Side-chain swaps in a nanobody against a bacterial beta/gamma crystallin domain

A surface built largely of beta strands poses an awkward chemical problem: greasy and aromatic side chains lie among polar and acidic ones, and a binder must cover the former without stranding the latter away from water. The target here, a bacterial beta/gamma crystallin 'Greek key' domain-containing protein, presents such a surface to a 126-residue nanobody. All structures and outcomes come from computational modelling of the interface, and none is measured.

Target sequence: MRRIIYLLLVVAMMTTTITPASASNVHVVGGGNGTCTYDGYHDYFSDVVFASTQVNSGPCSTVKVEAKIKVNGSWTIRSWYGYSGYVERSWGYDDFNWTRHTVWGGPSPAVWKIY

Starting nanobody: QVQLVESGGGLVQPGGSLRLSCAASGSTISNNANGWYRQAPGKQRELVAHIFPRGTTHYADSVKGRFTISRDNAKNTVYLQMNSLKPEDTAVYYCNERKPPPPGSGFYGGKAEESWGQGTQVTVSS

The two are predicted to dock like this:
């Protein structure tokens, strides 16, 4: 990847333009359906996303977290389920679009995206 | 005000070990996400290790198996144990903390509060 060596002043003199890495973007989106309240969460970087889906109150137990990410030049959706009202996952990528969060156990599935 | 104070950096020979500490005040680390980042001169800052609020961890590929992030909730401190150090690990290491927005505050574009430490230098040289 990149390198910088304290012993190699030549490497330091071969500077690349320093731009701050994109700061983390942490977002929470949530709601309720009369049966449960819940949140979707993600924290993403230029090369990885951490995401979760959490039931905050109520008896809902089946949840999913998904990410729309670019891997090896192609866009794909990765997903993971939880069965105790909570799931978390991280995924590495070349590019990132959104996470999607699903909670079952109410009148209909609650589904929402965080960009 | 959240303050993060790193310590434990220094000069070490290849193959050696260091343990970085990040003492937090003004927040309770068990409720937040914490990370260690590093930046070498002329390079972009990169994530090294991250711990989710519930304790799941993530590591950059370049440090997996050598570095371990942990926290001690009683001391409100996050650690980075760095083993088998290599010259390419030379960088300033930063501690980071992210507080998620409150539950149910969900609008598009909601952002956490984010805090950074001052950084601690790690130099790996024979």
């Amino acid at each position: 990847m990149r390198r910088i060596i304290y012993l190699l002043l030549v490497v330091a003199m071969m500077t690349t333009t320093i731009t701050p890495a994109s700061a983390s973007n942490v977002h929470v989106v949530g709601g309720g359906n009369g049966t449960c309240t819940y949140d979707g969460y993600h924290d993403y970087f230029s090369d990885v996303v951490f995401a979760s889906t959490q039931v905050n109150s109520g008896p809902c137990s089946t949840v999913k977290v998904e990410a729309k990410i670019k891997v090896n030049g192609s866009w794909t959706i990765r997903s993971w389920y939880g069965y105790s009202g909570y799931v978390e996952r991280s995924w590495g990528y070349d590019d990132f679009n959104w996470t999607r969060h699903t909670v079952w156990g109410g009148p209909s599935p609650a589904v929402w995206k965080i960009y | 005000q959240v303050q993060l104070v790193e310590s434990g950096g220094g000069l070490v020979q290849p193959g050696g070990s260091l343990r970085l500490s990040c003492a937090a005040s003004g927040s309770t680390i068990s409720n937040n996400a914490n990370g260690w980042y590093r930046q070498a001169p002329g390079k972009q800052r990169e994530l090294v290790a991250h711990i989710f609020p519930r304790g799941t961890t993530h590591y950059a590929d370049s440090v997996k198996g050598r570095f371990t992030i942990s926290r001690d909730n009683a001391k409100n401190t996050v650690y980075l144990q760095m083993n088998s150090l290599k010259p390419e690990d030379t960088a300033v290491y930063y501690c980071n903390e992210r507080k998620p927005p409150p539950p149910g505050s969900g609008f598009y574009g909601g952002k956490a509060e984010e805090s950074w430490g001052q950084g601690t230098q790690v130099t790996v040289s024979s």

Numbering runs sequentially along each chain, with no antibody scheme. Each candidate is made from, and compared with, the best design so far, called the reference. Initially this is the starting nanobody, which meets the target through CDR2, CDR3 and a little framework.

The first candidate, P102F/G104V, alters CDR3, where Pro102 has no steady contact and the Gly104 backbone hydrogen-bonds to target Asp39. It is a poorer predicted binder. No reliable pose emerges, so the cause is uncertain, though either swap could disturb a turn built from proline and glycine.

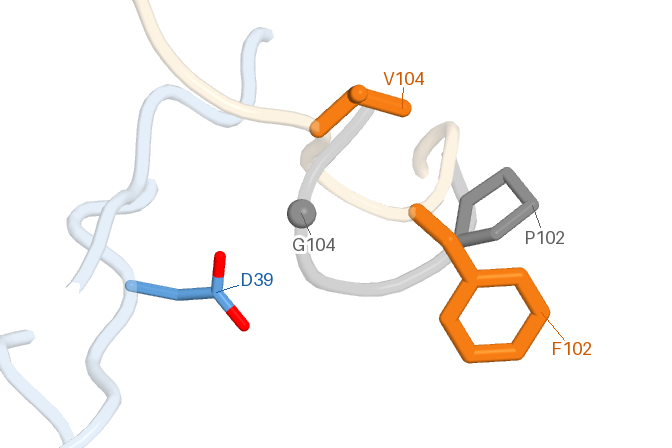
P102F/G104V laid onto the reference pose near target Asp39, with old side chains gray, new ones orange and target residues blue. These views use one predicted model apiece and draw its polar contacts as dashes; the discussion ignores those that don't recur across predictions.

H58F/G106R replaces CDR2's His58, which rests on target Val48, and CDR3's Gly106, which grazes target Val28, Val29 and Gly30. Predicted binding weakens. The model cannot place this variant with confidence, leaving no contacts to implicate either swap.

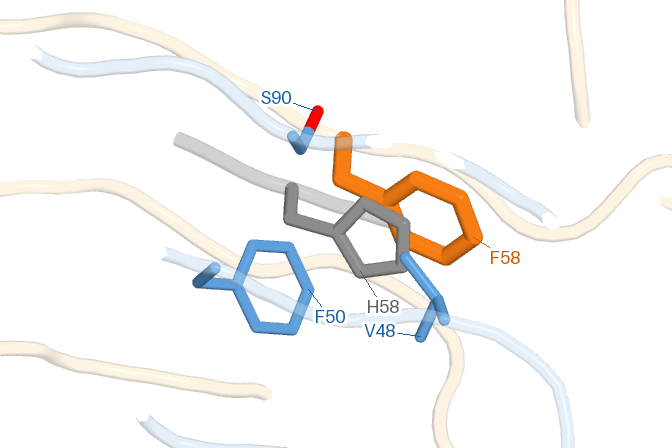
H58F beside target Val48, Phe50 and Ser90.

G106Y alone puts an aromatic ring on that same lightly engaged glycine. The result is a poorer predicted binder. Its pose is also uncertain, so the contacts offer no explanation, and the starting nanobody remains the reference.

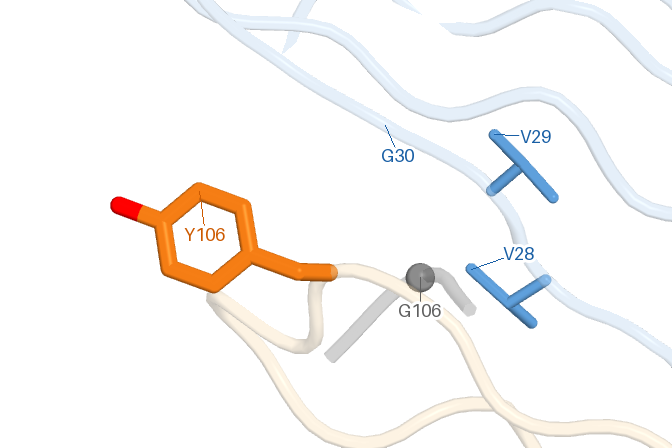
G106Y laid onto the reference pose near target Val28, Val29 and Gly30.

In P100R/G109S, both swaps fall in CDR3: Pro100 lies against target Tyr41, and Gly109 just reaches target His27. This candidate is a far better predicted binder and becomes the reference. In a shifted pose, Arg100 keeps the Tyr41 contact and hydrogen-bonds to target Ser52 and Tyr86, while Ser109 hydrogen-bonds to His27. The binder's Arg54 also gains a backbone bond to target Glu88. Arginine can lie along a ring and still reach polar partners, and serine offers a hydroxyl with little bulk, so both may contribute.

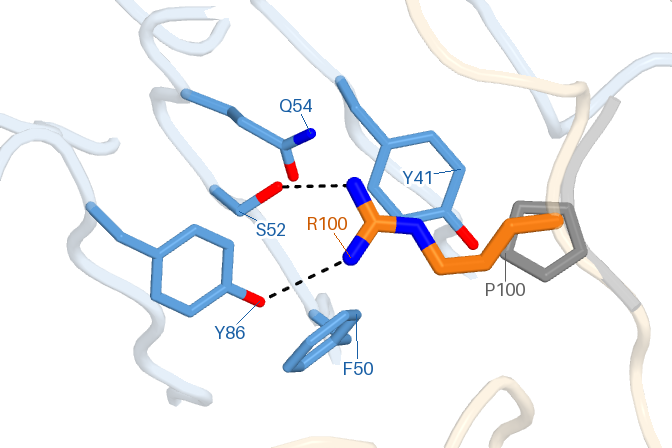
P100R among target Tyr41, Phe50, Ser52, Gln54 and Tyr86, with the old binder laid onto the new pose.

P103N/F107S changes CDR3's Pro103, loosely touching target Asp39, Gln54 and Asn56, and Phe107, which sits on target Val29. It comes out a poorer predicted binder. Asn103 hydrogen-bonds to Asn56, but Ser107 only brushes target Gly30, and the shifted pose loses several hydrogen bonds elsewhere. The new polar contact may not repay the loss of hydrophobic cover and proline's stiffness.

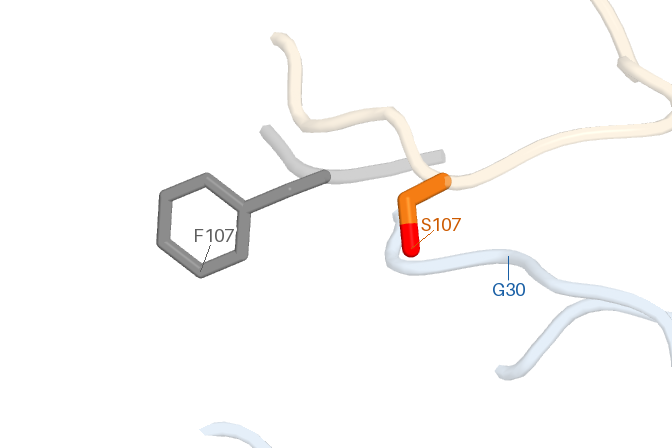
F107S near target Gly30, with the old binder laid onto the new pose.

R100Q/G106D acts on Arg100, with its contacts to target Tyr41, Ser52 and Tyr86, and on Gly106, whose backbone now pairs with that of target Gly30. A far poorer predicted binder results, with no trustworthy pose. Glutamine is shorter than arginine and uncharged, and aspartate adds negative charge toward an already acidic site; either could be responsible.

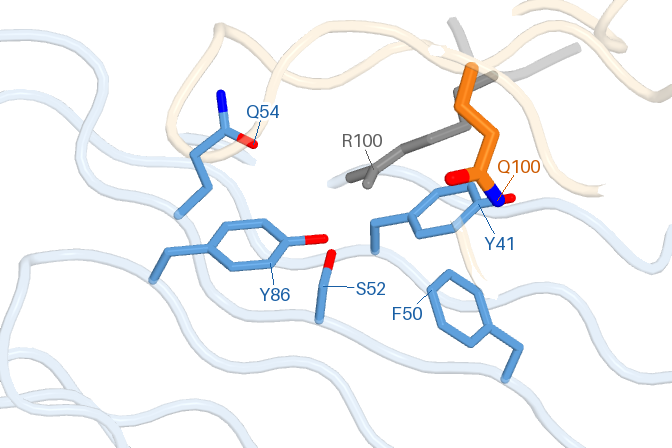
R100Q laid onto the reference pose among target Tyr41, Phe50, Ser52, Gln54 and Tyr86.

Next comes R98V/Y108F in CDR3. Arg98 forms a salt bridge with target Asp43 and leans on Phe45, while Tyr108 covers target Val26 and Val28 and pairs with the Val28 backbone. Predicted binding falls sharply. The nanobody docks differently, with Val98 on target Val26 and Tyr41 and the Phe108 backbone paired with Gly30. Losing the salt bridge plausibly lets the loop slide along the strand, although the missing tyrosine hydroxyl may matter too.

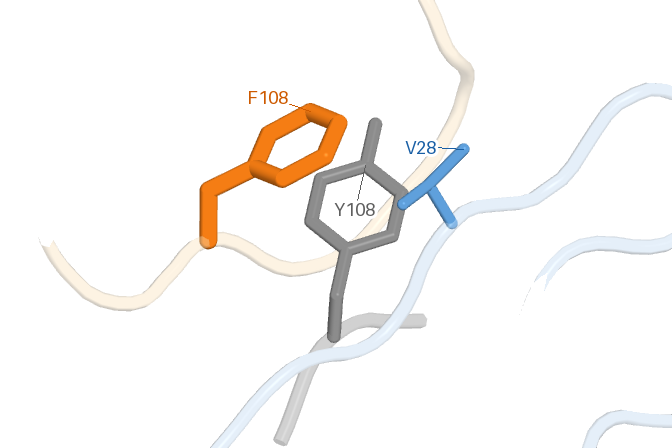
Y108F near target Val28, with the old binder laid onto the new pose.

F52V/G110L shrinks CDR2's Phe52, which contacts target Phe50 and Ser90, and enlarges CDR3's Gly110, whose backbone bonds to those of target Asn25 and Val26. This makes a much poorer predicted binder. In a different pose, Val52 retains only Phe50, and Leu110 pairs with target Val28. The pairing has slipped out of register, perhaps because leucine does not fit in glycine's place or because valine anchors CDR2 less well.

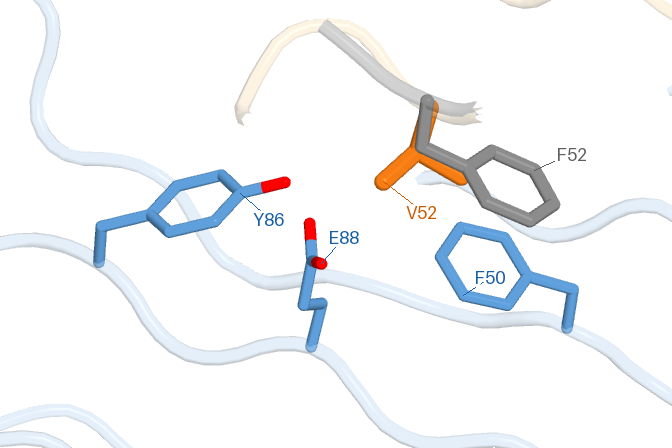
F52V near target Phe50, Tyr86 and Glu88, with the old binder laid onto the new pose.

R100G/G106Y removes the arginine side chain that meets target Tyr41, Ser52 and Tyr86, and adds tyrosine at the glycine paired with target Gly30. The candidate is a far poorer predicted binder. Gly100 holds no steady contact, Tyr106 settles on target Thr37, and backbone bonds to target Glu88 and Asp39 disappear as the pose moves. Both swaps away from Arg100 accompany large losses, suggesting that it matters, though neither is tested alone.

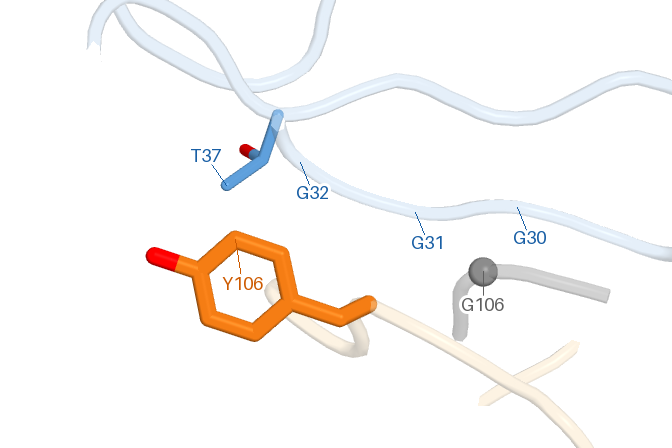
G106Y near target Gly30, Gly31, Gly32 and Thr37, with the old binder laid onto the new pose.

With H58K/G104S, the residues replaced are His58, against target Val48, and Gly104, backbone-bonded to target Asp39. The pair gives a poorer predicted binder. Lys58 keeps Val48, adds target Phe45 and forms a salt bridge with Asp47, but Ser104 has no steady partner. The shift also costs the binder's Arg54 and Thr56 their backbone bonds to target Glu88, which may outweigh the new ion pair.

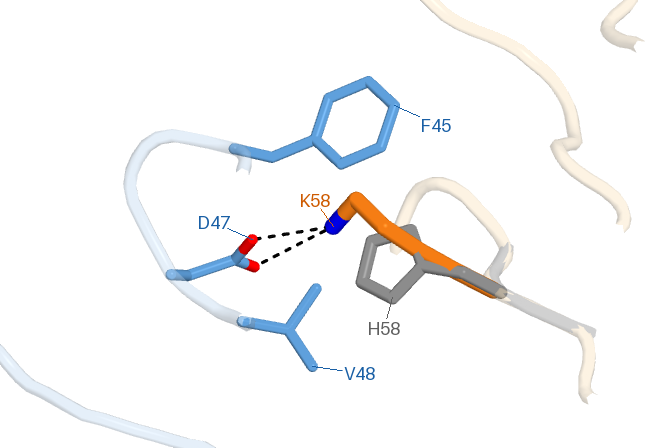
H58K beside target Phe45, Asp47 and Val48, with the old binder laid onto the new pose.

P101R replaces a CDR3 proline nestled among target Val26, Val28 and Tyr41. The predicted binder is far poorer. Arg101 finds no lasting contact, and the binder's Gly104 loses its bond to target Asp39 in the shifted pose. This hydrophobic patch probably suits a compact nonpolar side chain better than a long charged one.

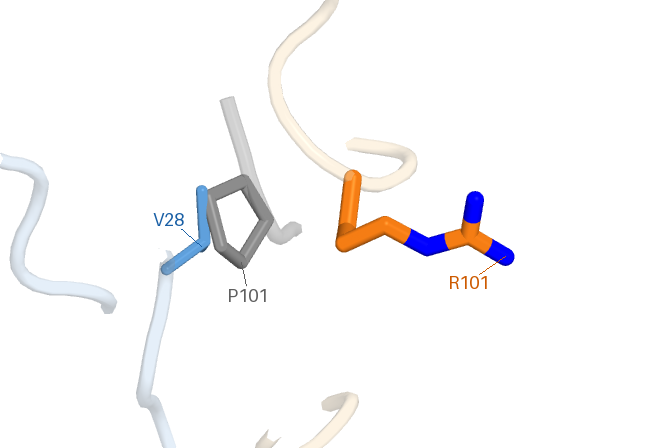
P101R near target Val28, with the old binder laid onto the new pose.

A112K lengthens a CDR3 alanine that lightly touches target Val26 and Asp43. Predicted binding is much weaker. Lys112 forms no salt bridge with Asp43, nor any other steady contact, and the pose shifts. A nearby acid apparently helps little when a lysine cannot settle against it.

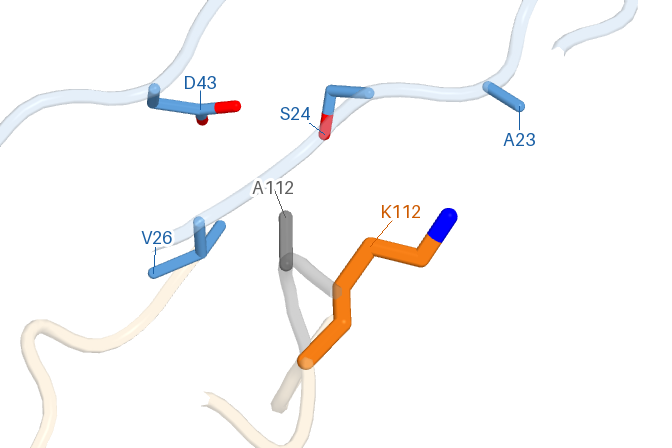
A112K near target Ala23, Ser24, Val26 and Asp43.

P53F exchanges the CDR2 proline resting on target Phe50 for an aromatic residue. It yields a far better predicted binder, which takes over as the reference. Phe53 lies against target Tyr41, and as the pose adjusts, the binder's Phe52 gains target Tyr41 and Ala51 while His58 reaches Phe50. Arg100 gives up its contacts with target Tyr41 and Ser52. The gain, attributable to this one swap, probably reflects fuller burial of the target's aromatic patch.

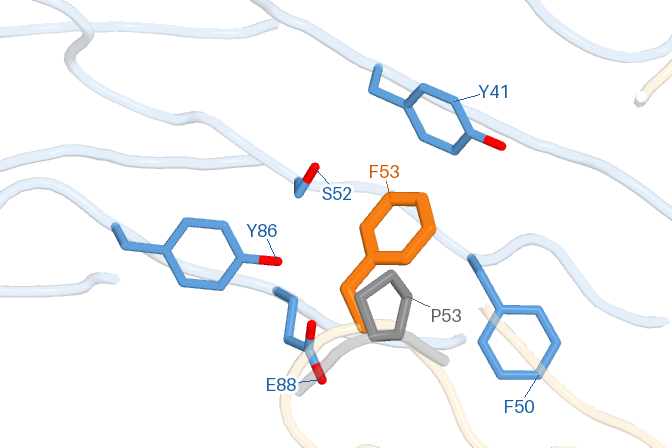
P53F among target Tyr41, Phe50, Ser52, Tyr86 and Glu88.

P101V/G106Y changes Pro101, now on target Val28 and Tyr41, and Gly106, now only skimming target Val28, Val29 and Gly30. This is a better predicted binder, and both swaps enter the reference. Val101 preserves the packing and adds a backbone hydrogen bond to Tyr41, plausibly because valine has the amide hydrogen that proline lacks. Tyr106 pairs with the Gly30 backbone, the binder's Thr57 bonds to target Ser90, and Arg100 returns to Tyr41. Since G106Y also appears in two poorer candidates, it may depend on context or simply be tolerated here.

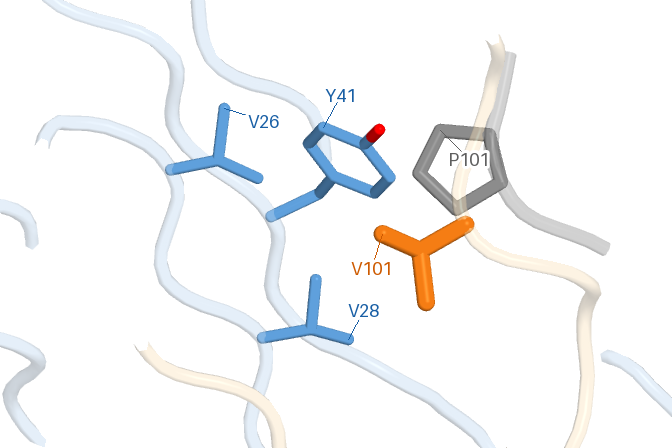
P101V against target Val26, Val28 and Tyr41.

A112K is tried on this reference, where the Ala112 backbone hydrogen-bonds to target Asn25. It proves a poorer predicted binder. Lys112 again lacks a steady contact, and the pose moves enough to break the bond between the binder's Thr57 and target Ser90. Two isolated tests now suggest that lysine is a poor fit at this end of the loop.

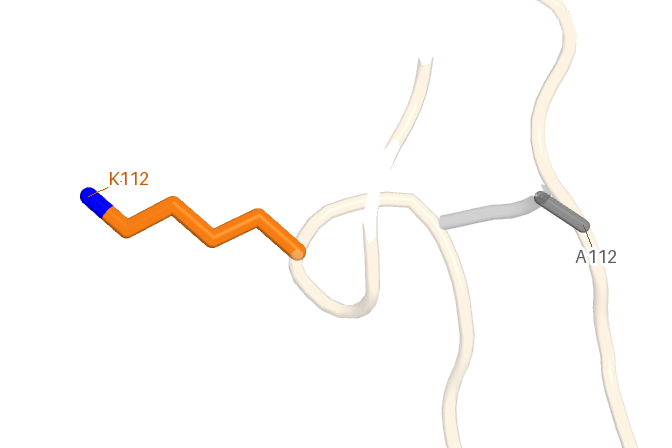
A112K with the old binder laid onto the new pose and no target residue close enough to draw.

F53L/S109D replaces Phe53, on target Tyr41, and Ser109, hydrogen-bonded to target His27. The outcome is a far poorer predicted binder. Leu53 still meets Tyr41, but Asp109 merely grazes His27 and Val28, and the binder's Thr56 and Thr57 lose contacts around target Ser90. Trading a hydroxyl for a carboxylate may be costly, as may losing the ring; their shares cannot be separated.

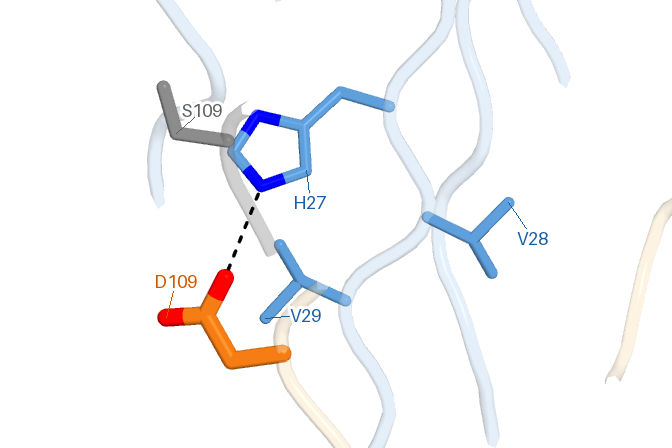
S109D near target His27, Val28 and Val29, with the old binder laid onto the new pose.

G104A adds one methyl group to a glycine now in only faint contact with target Asp39 and Asn56. Predicted binding declines. Ala104 touches nothing steadily, and the pose shifts, separating the binder's Thr57 from target Ser90 and Arg98 from target Phe45. Valine, serine and alanine here all appear in poorer candidates, so the loop may need a backbone shape that glycine adopts most easily.

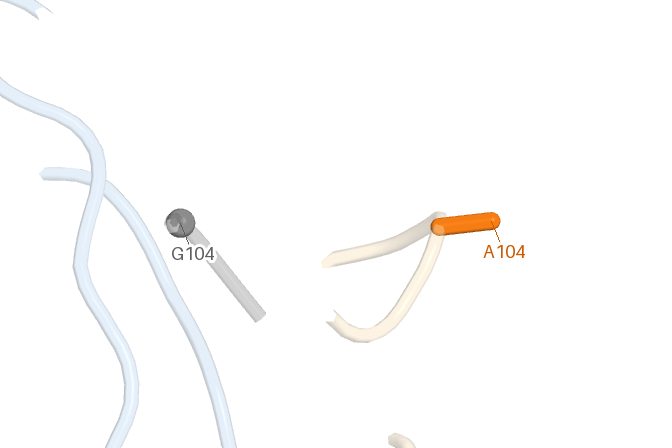
G104A with the old binder laid onto the new pose and no target residue close enough to draw.

The best design overall carries P53F/P100R/P101V/G106Y/G109S. It is a far better predicted binder than the start, with a confidently modelled interface.

Final nanobody: QVQLVESGGGLVQPGGSLRLSCAASGSTISNNANGWYRQAPGKQRELVAHIFFRGTTHYADSVKGRFTISRDNAKNTVYLQMNSLKPEDTAVYYCNERKRVPPGSYFYSGKAEESWGQGTQVTVSS

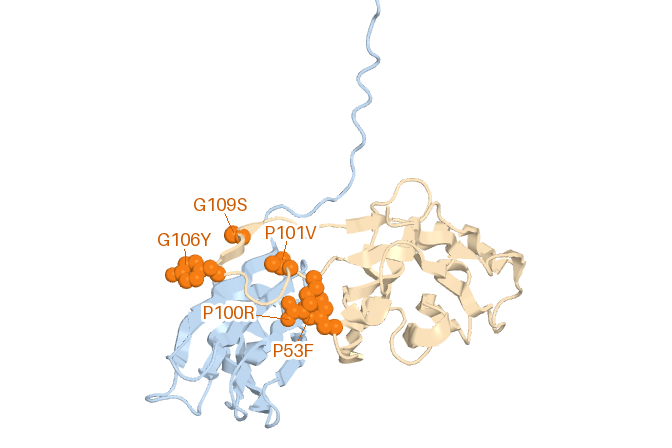
The final complex, with the target pale blue, the binder pale orange and side chains that differ from the start as orange spheres.

The predictions favor a binder that covers the target's aromatic patch while pairing with its strands. In CDR2, that means rings at 52 and 53 against target Tyr41, with Phe52, His50 and His58 covering target Phe50, and backbone bonds from positions 54 to 57 reaching target Glu88 and Ser90. In CDR3, they favor arginine at 98 for target Asp43, arginine at 100 for Tyr41 and its polar neighbors, and a compact hydrophobic residue at 101 for Val28 and Tyr41. The stretch from 106 to 112 follows target Asn25 through Gly30, with aromatics at 107 and 108 over the valines and a small hydroxyl at 109 for His27.

The predictions favor keeping glycine at 104 and, less certainly, at 110. They disfavor arginine at 101, lysine at 112 and, on the evidence of paired swaps only, aspartate at 106 or 109. The firmest support comes from single swaps at 53, 101, 104 and 112, and throughout, a new contact is worth judging by whether the existing backbone bonds survive it.